The surface we are looking at is mostly helical, a patch of hydrophobic side chains among charged ones, with a tryptophan-bearing loop alongside. It belongs to an integrase SAM-like N-terminal domain-containing protein from Nostocales, and we cover it with a 63-residue minibinder.

Here is the target: MGIGGNTWQNEELTRPEVAAMLKPKVSARQLQAYLNIARKYLPEFKKFTNKKTGGLNGMSKLYKYHIAPLQEIRSLAREHTLADIENEFLQRGSKK

And here is the starting binder: MSEIEELLESLNPSDRFFIRALLRAYESGVYTAREALEAARQMQSIRDSEVYRELVRRFEERL

The predicted pose of the binder on its target:
């Protein structure tokens, strides 16, 4: 019985690498737009907020477990503006 | 309604989004079953939850 190895959990990924892994793929600039949303609302992305400026941190590395949430934002962005996506996160946070 | 959907309702909105994203990544072939479990395990709030135990149970049946 074969079991797929999972050696990637410690593997650091660059932003261009992750951008190329999304479907359909995006530019590094587009990926940063998605990170800017994710860092505000998703706990696994909180490290991407620069504590001094409140903006997107350029130093934190990505890992493969970040891909799924970024892929979901990418998929939403094909049908919605980024502002709409962000508002959905805000509204979900305020729902009872 | 499925048991996993009911368990997802017990999560805060951000964790619920993350798990749904993981499930879609698995179904689309972006993650293997093992990769989806490893991703879920990165979040302590999820790793300690009934959602994670149910995911382990379901995905191990498919390994």
């Amino acid at each position: 019985m074969g079991i797929g190895g999972n050696t990637w959990q410690n593997e650091e990924l660059t932003r261009p690498e992750v951008a190329a892994m999304l479907k359909p793929k995006v530019s590094a600039r587009q990926l940063q737009a998605y990170l800017n949303i994710a860092r505000k609302y998703l706990p696994e992305f909180k490290k991407f907020t620069n504590k001094k400026t409140g903006g997107l941190n350029g130093m934190s590395k990505l890992y493969k477990y970040h891909i799924a949430p970024l892929q979901e934002i990418r998929s939403l962005a094909r049908e919605h503006t980024l502002a709409d996506i962000e508002n959905e996160f805000l509204q979900r946070g305020s729902k009872k | 309604m499925s048991e996993i959907e009911e368990l997802l309702e017990s999560l805060n909105p951000s964790d619920r989004f993350f798990i749904r994203a993981l499930l879609r990544a698995y179904e689309s072939g972006v993650y293997t079953a093992r990769e989806a479990l490893e991703a879920a395990r990165q979040m302590q709030s999820i790793r300690d939850s009934e959602v994670y135990r149910e995911l382990v149970r379901r995905f191990e049946e498919r390994l």

Every structure and every effect on binding here is computed, not measured.

At the outset, the binder's second helix lies across target residues Leu42, Pro69 and Glu72, while its third helix meets target Trp8 and Tyr65. Each trial mutates the current lead, the best design so far, and is compared with it.

Introduce P13A/L63A, our first trial, and what you get is essentially no shift in predicted binding. Alanine rests against target Arg92 just as binder Pro13 does, and the binder's terminal Leu63 has only a glancing contact to lose. We keep the starting design.

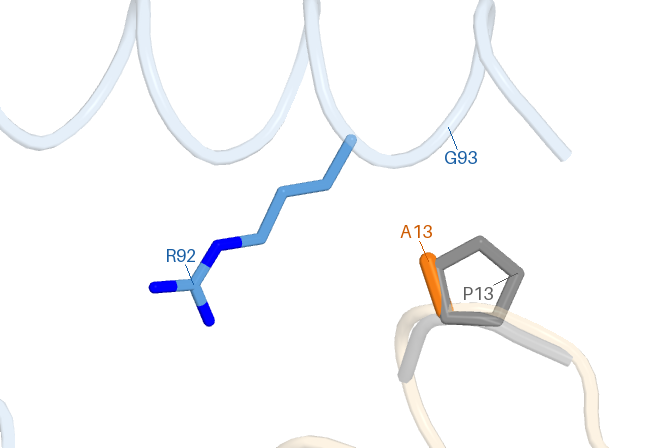
P13A sits beside target Arg92 and Gly93, with the old side chain gray, the new one orange and target residues blue. Dashes in these pictures mark polar contacts in a single prediction; a bond that most other predictions lack is treated as absent in the text.

Once E35I is introduced, the binder is predicted to become far weaker. Binder Glu35, in the third helix, lies against target Trp8 and hydrogen-bonds to it. Isoleucine cannot make that bond, which may be why the variant has no reliable placement on the target.

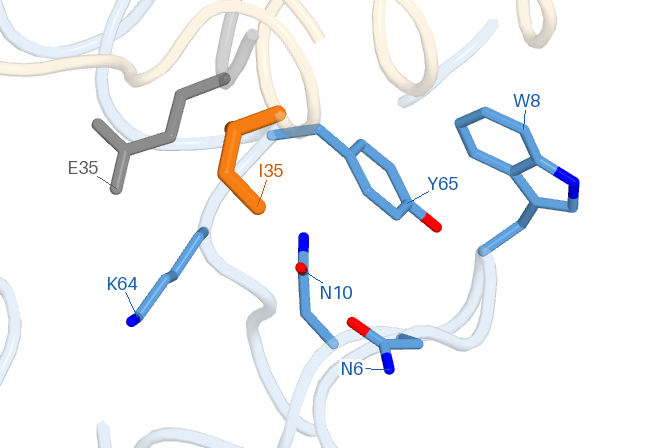
E35I is shown with target Asn6, Trp8, Asn10, Lys64 and Tyr65.

After F17M/Q42H, the binder shows a large loss in predicted affinity. In the current lead, Phe17 reaches from the second helix in among target Leu42, Pro69, Glu72, Ile73 and Phe89, and binder Gln42 leans on target Tyr65. The variant's binding geometry is uncertain, and this trial cannot separate the mutations.

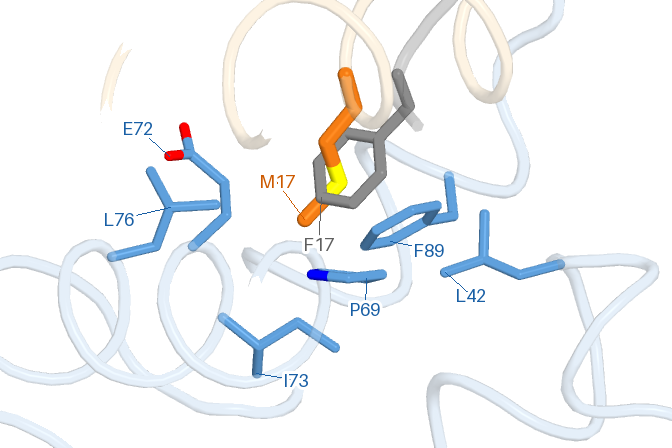
F17M is shown among target Leu42, Pro69, Glu72, Ile73, Leu76 and Phe89.

The status of Y31M: predicted affinity is diminished. Binder Tyr31, in the loop between the second and third helices, hydrogen-bonds to the target backbone at Lys64 and Ala68 and rests on Ala68. Methionine has no hydroxyl to offer and meets target Trp8 instead, apparently a poor exchange.

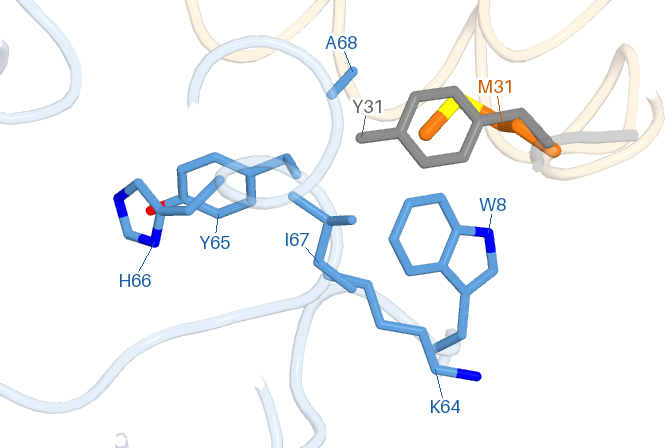
Y31M appears with target Trp8 and Lys64 through Ala68.

Introduce E35K/L63F and what you get is a steep decline in predicted binding, with no dependable structure for the complex. The binder's charge reverses beside target Trp8, while its terminal residue turns aromatic. Given the isoleucine result, losing Glu35 is the likelier cause, though it is not isolated here.

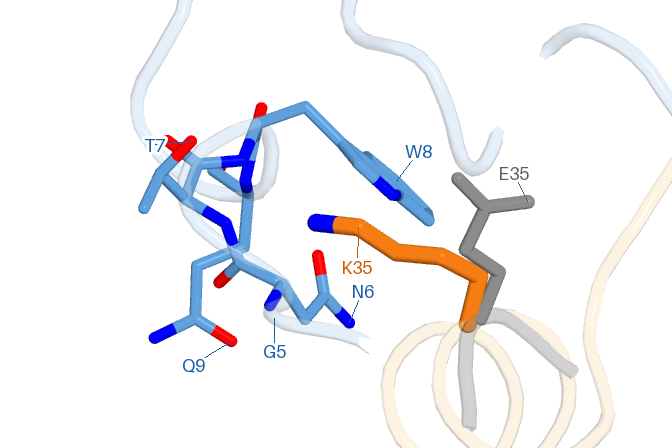
E35K, laid onto the earlier design's pose, appears with target Gly5 through Gln9, including Trp8.

Once Y31V is in, we have a much weaker binder by prediction. Valine is short and nonpolar, so it presumably cannot reach the target backbone as tyrosine does, and its side chain cannot hydrogen-bond. No convincing bound arrangement emerges.

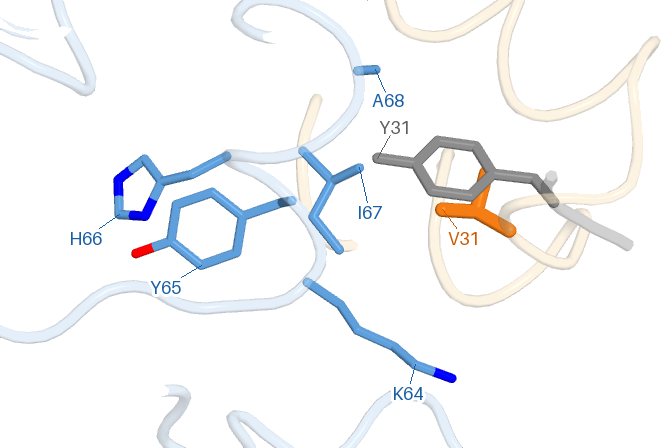
Y31V is shown beside target Lys64 through Ala68.

After F17R, computed affinity falls far below that of the current lead. This time binder Phe17 changes alone, and a charged side chain replaces a ring in largely hydrophobic surroundings. We have no trustworthy new contacts to read, but the cost of burying that charge is a plausible explanation.

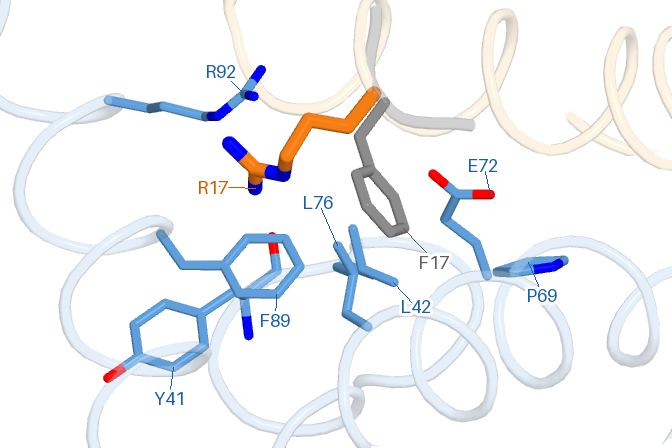
F17R, laid onto the earlier design's pose, appears among target Tyr41, Leu42, Pro69, Glu72, Leu76, Phe89 and Arg92.

Where does F18T leave us? Predicted affinity improves. Binder Phe18, in the second helix, presses on target Glu44 and Pro69, whereas threonine only brushes those residues and Leu42. Elsewhere, binder Tyr31 gains a hydrogen bond to the backbone of target Tyr65, and binder Asp15 comes near the like-charged target Glu44. Perhaps a smaller, polar residue suits this acidic neighbour and lets the binder settle better despite the repulsion. F18T is carried forward in the current lead.

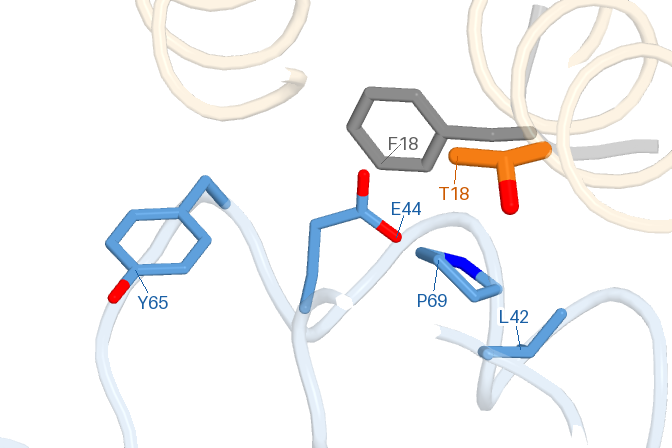
F18T is shown with target Leu42, Glu44, Tyr65 and Pro69.

Introduce S14N/A39K and you get a sharp drop in modelled binding. Binder Ser14, early in the second helix, hydrogen-bonds to the backbone of target Tyr41, and binder Ala39, in the third, sits against target Tyr65. Either larger replacement could crowd the interface, but the variant cannot be placed well enough to tell.

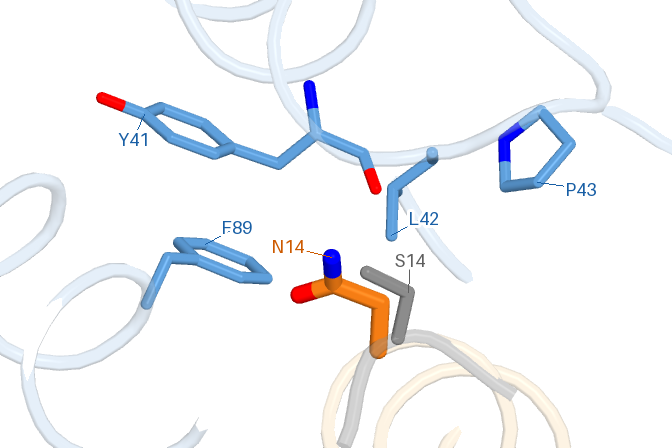
S14N, laid onto the earlier design's pose, appears with target Tyr41, Leu42, Pro43 and Phe89.

Once P13I/S14L is introduced, the binder is expected to be weaker. In the current lead, Pro13 touches target Arg92, Gly93 and Lys96, and isoleucine keeps only Arg92. Binder Leu14 trades the serine's hydrogen bond for contact with target Phe89 and Gly93. Binder Phe17 also picks up target Leu76, and binder Met43 target Pro69, but the added packing seems not to repay what is lost.

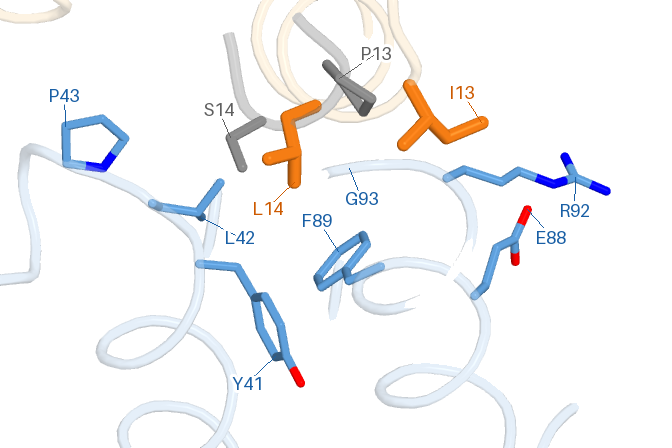
P13I/S14L is shown with target Tyr41, Leu42, Pro43, Glu88, Phe89, Arg92 and Gly93.

After S14V/A21Y, the binder shows a large predicted loss in affinity, and where it sits becomes unclear. Valine removes the hydroxyl of binder Ser14, and tyrosine puts a bulky ring where binder Ala21 fits against target Ala68 and Glu72. A missing bond, crowding or both could be responsible.

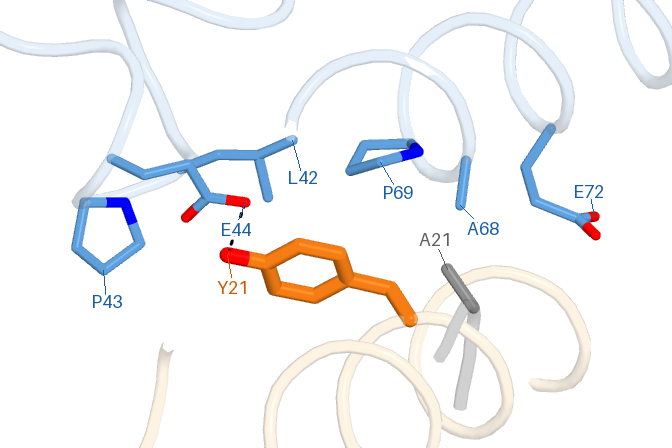
A21Y appears with target Leu42, Pro43, Glu44, Ala68, Pro69 and Glu72.

The status of Y31L: computed affinity is down on the current lead. Leucine merely grazes target Ala68, and the hydrogen bonds to the target backbone at Lys64, Tyr65 and Ala68 are gone. With methionine and valine also falling short, hydrophobicity alone appears unable to stand in for tyrosine's ring and hydroxyl.

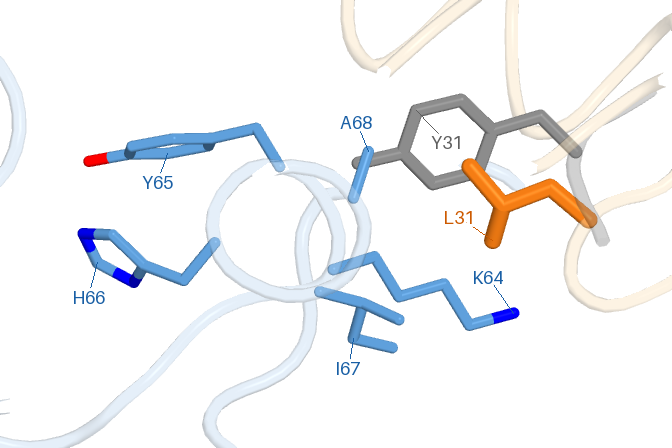
Y31L is shown beside target Lys64 through Ala68.

Introduce R16S/A39R and predicted binding declines heavily, leaving no credible complex. Binder Arg16 only skims target Lys96, whereas binder Ala39 lies directly on target Tyr65. Long, positive side chains at position 39 have now twice accompanied a large loss, which suggests limited room, although each came with another mutation.

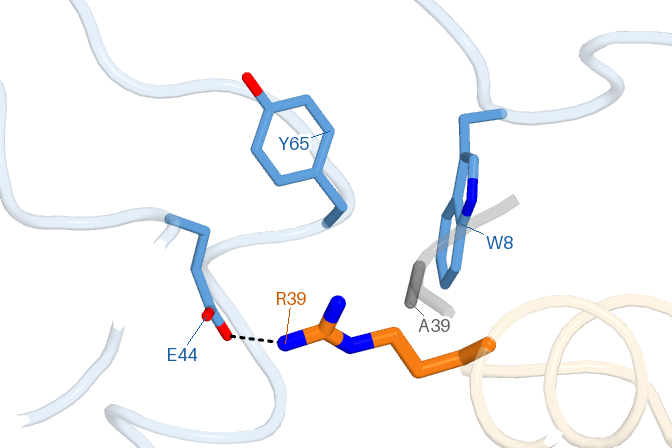
A39R appears with target Trp8, Glu44 and Tyr65.

Once P13A/Q44E is introduced, the design becomes a tighter binder by prediction. Binder Ala13 keeps target Arg92 and lets go of Gly93 and Lys96, while binder position 44, in a loop, makes no lasting target contact before or after. These contacts do not explain the gain. P13A made no clear difference earlier, but with another partner and background, so neither mutation gets the credit alone. Both join F18T in the current lead.

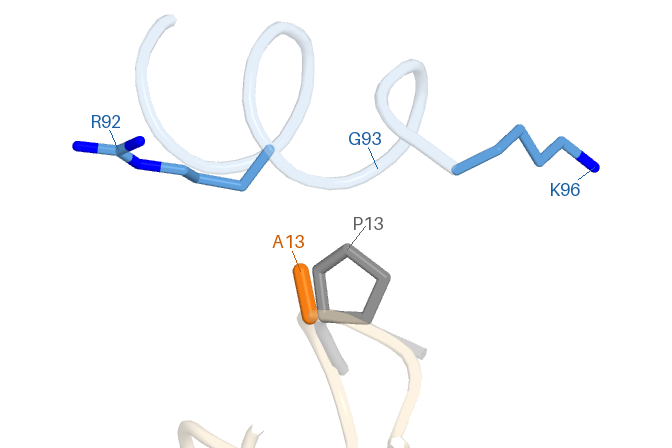
P13A is shown with target Arg92, Gly93 and Lys96.

After L11E/Q42H, the binder is roughly level with the current lead in predicted affinity. Binder position 11, in a loop, stays off the target, and histidine at 42 rests on target Tyr65 as glutamine does. That tolerance hints that F17M drove the earlier F17M/Q42H loss. We carry neither new mutation forward.

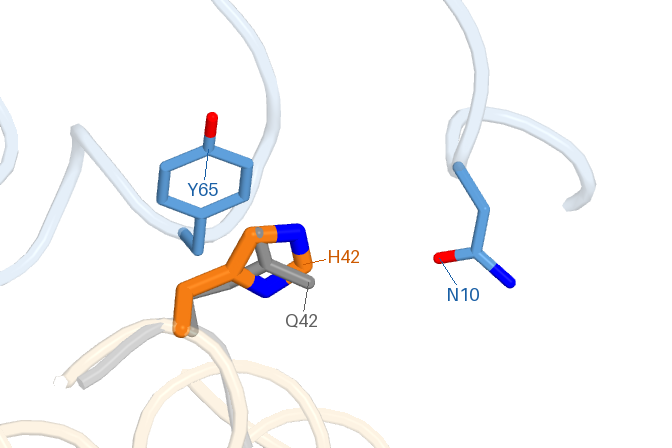
Q42H appears beside target Asn10 and Tyr65.

And T18L? Predicted affinity is diminished. Leucine sits more firmly on target Leu42 and Pro69 than threonine does, but contacts along the binder's third helix change: Glu38 gains target Trp8, Arg34 loses it, and Glu35 stops packing against target Lys64. Extra bulk here may disturb the fit further away.

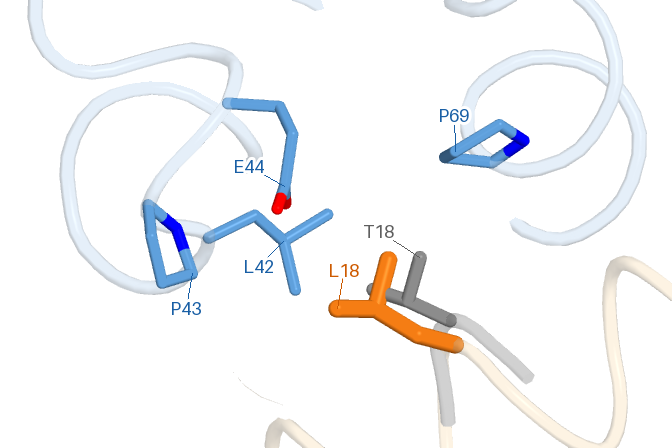
T18L is shown with target Leu42, Pro43, Glu44 and Pro69.

Introduce T18I/R24K and what you get is a decline in predicted binding. Binder Lys24 preserves the arginine's salt bridge to target Glu72, and Ile18 lies against target Leu42. New hydrogen bonds form to target Gln9 and Glu44, but binder Tyr31 loses its packing against target Lys64, and binder Arg34 again leaves target Trp8. The resemblance to T18L points toward position 18, without clearing R24K.

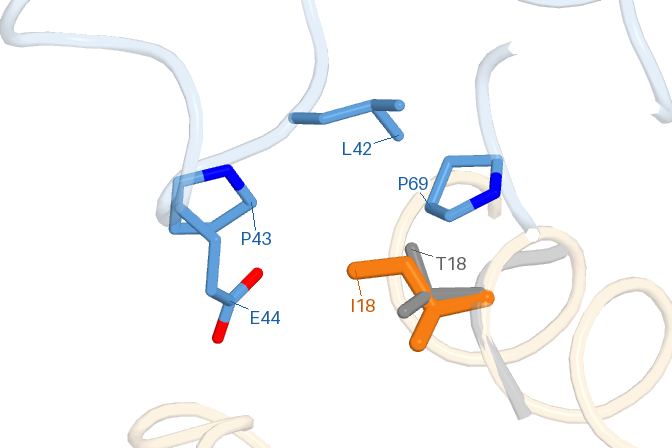
T18I is shown with target Leu42, Pro43, Glu44 and Pro69.

So the best design overall is P13A/F18T/Q44E, predicted to bind far better than the start, with a confidently modelled interface.

Here is its sequence: MSEIEELLESLNASDRFTIRALLRAYESGVYTAREALEAARQMESIRDSEVYRELVRRFEERL

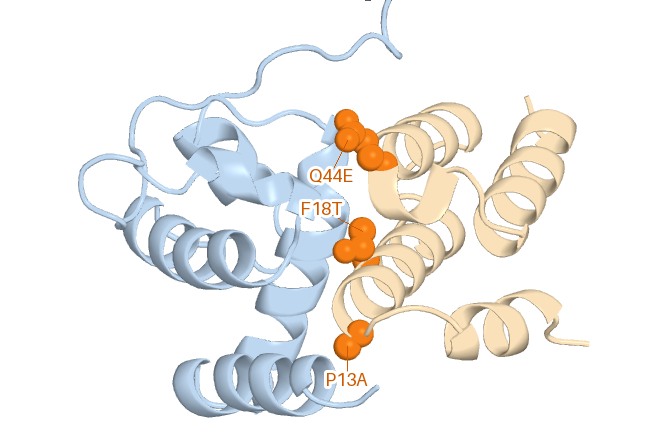
The whole final complex has the target in pale blue, the binder in pale orange and the P13A/F18T/Q44E side chains as orange spheres.

What, then, does this target want? The predictions favor phenylalanine at binder position 17, in the hydrophobic patch around target Leu42, Ile73 and Phe89. They favor tyrosine at 31, bonding to the target backbone, and glutamate at 35, which in the final design forms a salt bridge with target Lys64. At 18 they prefer small, polar threonine to bulkier hydrophobic residues, even though it touches the target less.

More tentatively, since the evidence comes from paired mutations, they favor keeping binder Ser14 for its hydrogen bond, alanines at 21 and 39, and Ala13 together with Glu44. A positive residue at binder position 24 pairs with target Glu72, though no trial removes that charge. What they suggest avoiding is arginine at 17, aliphatic replacements at 31, loss of the acid at 35, and added bulk where small side chains already meet the target.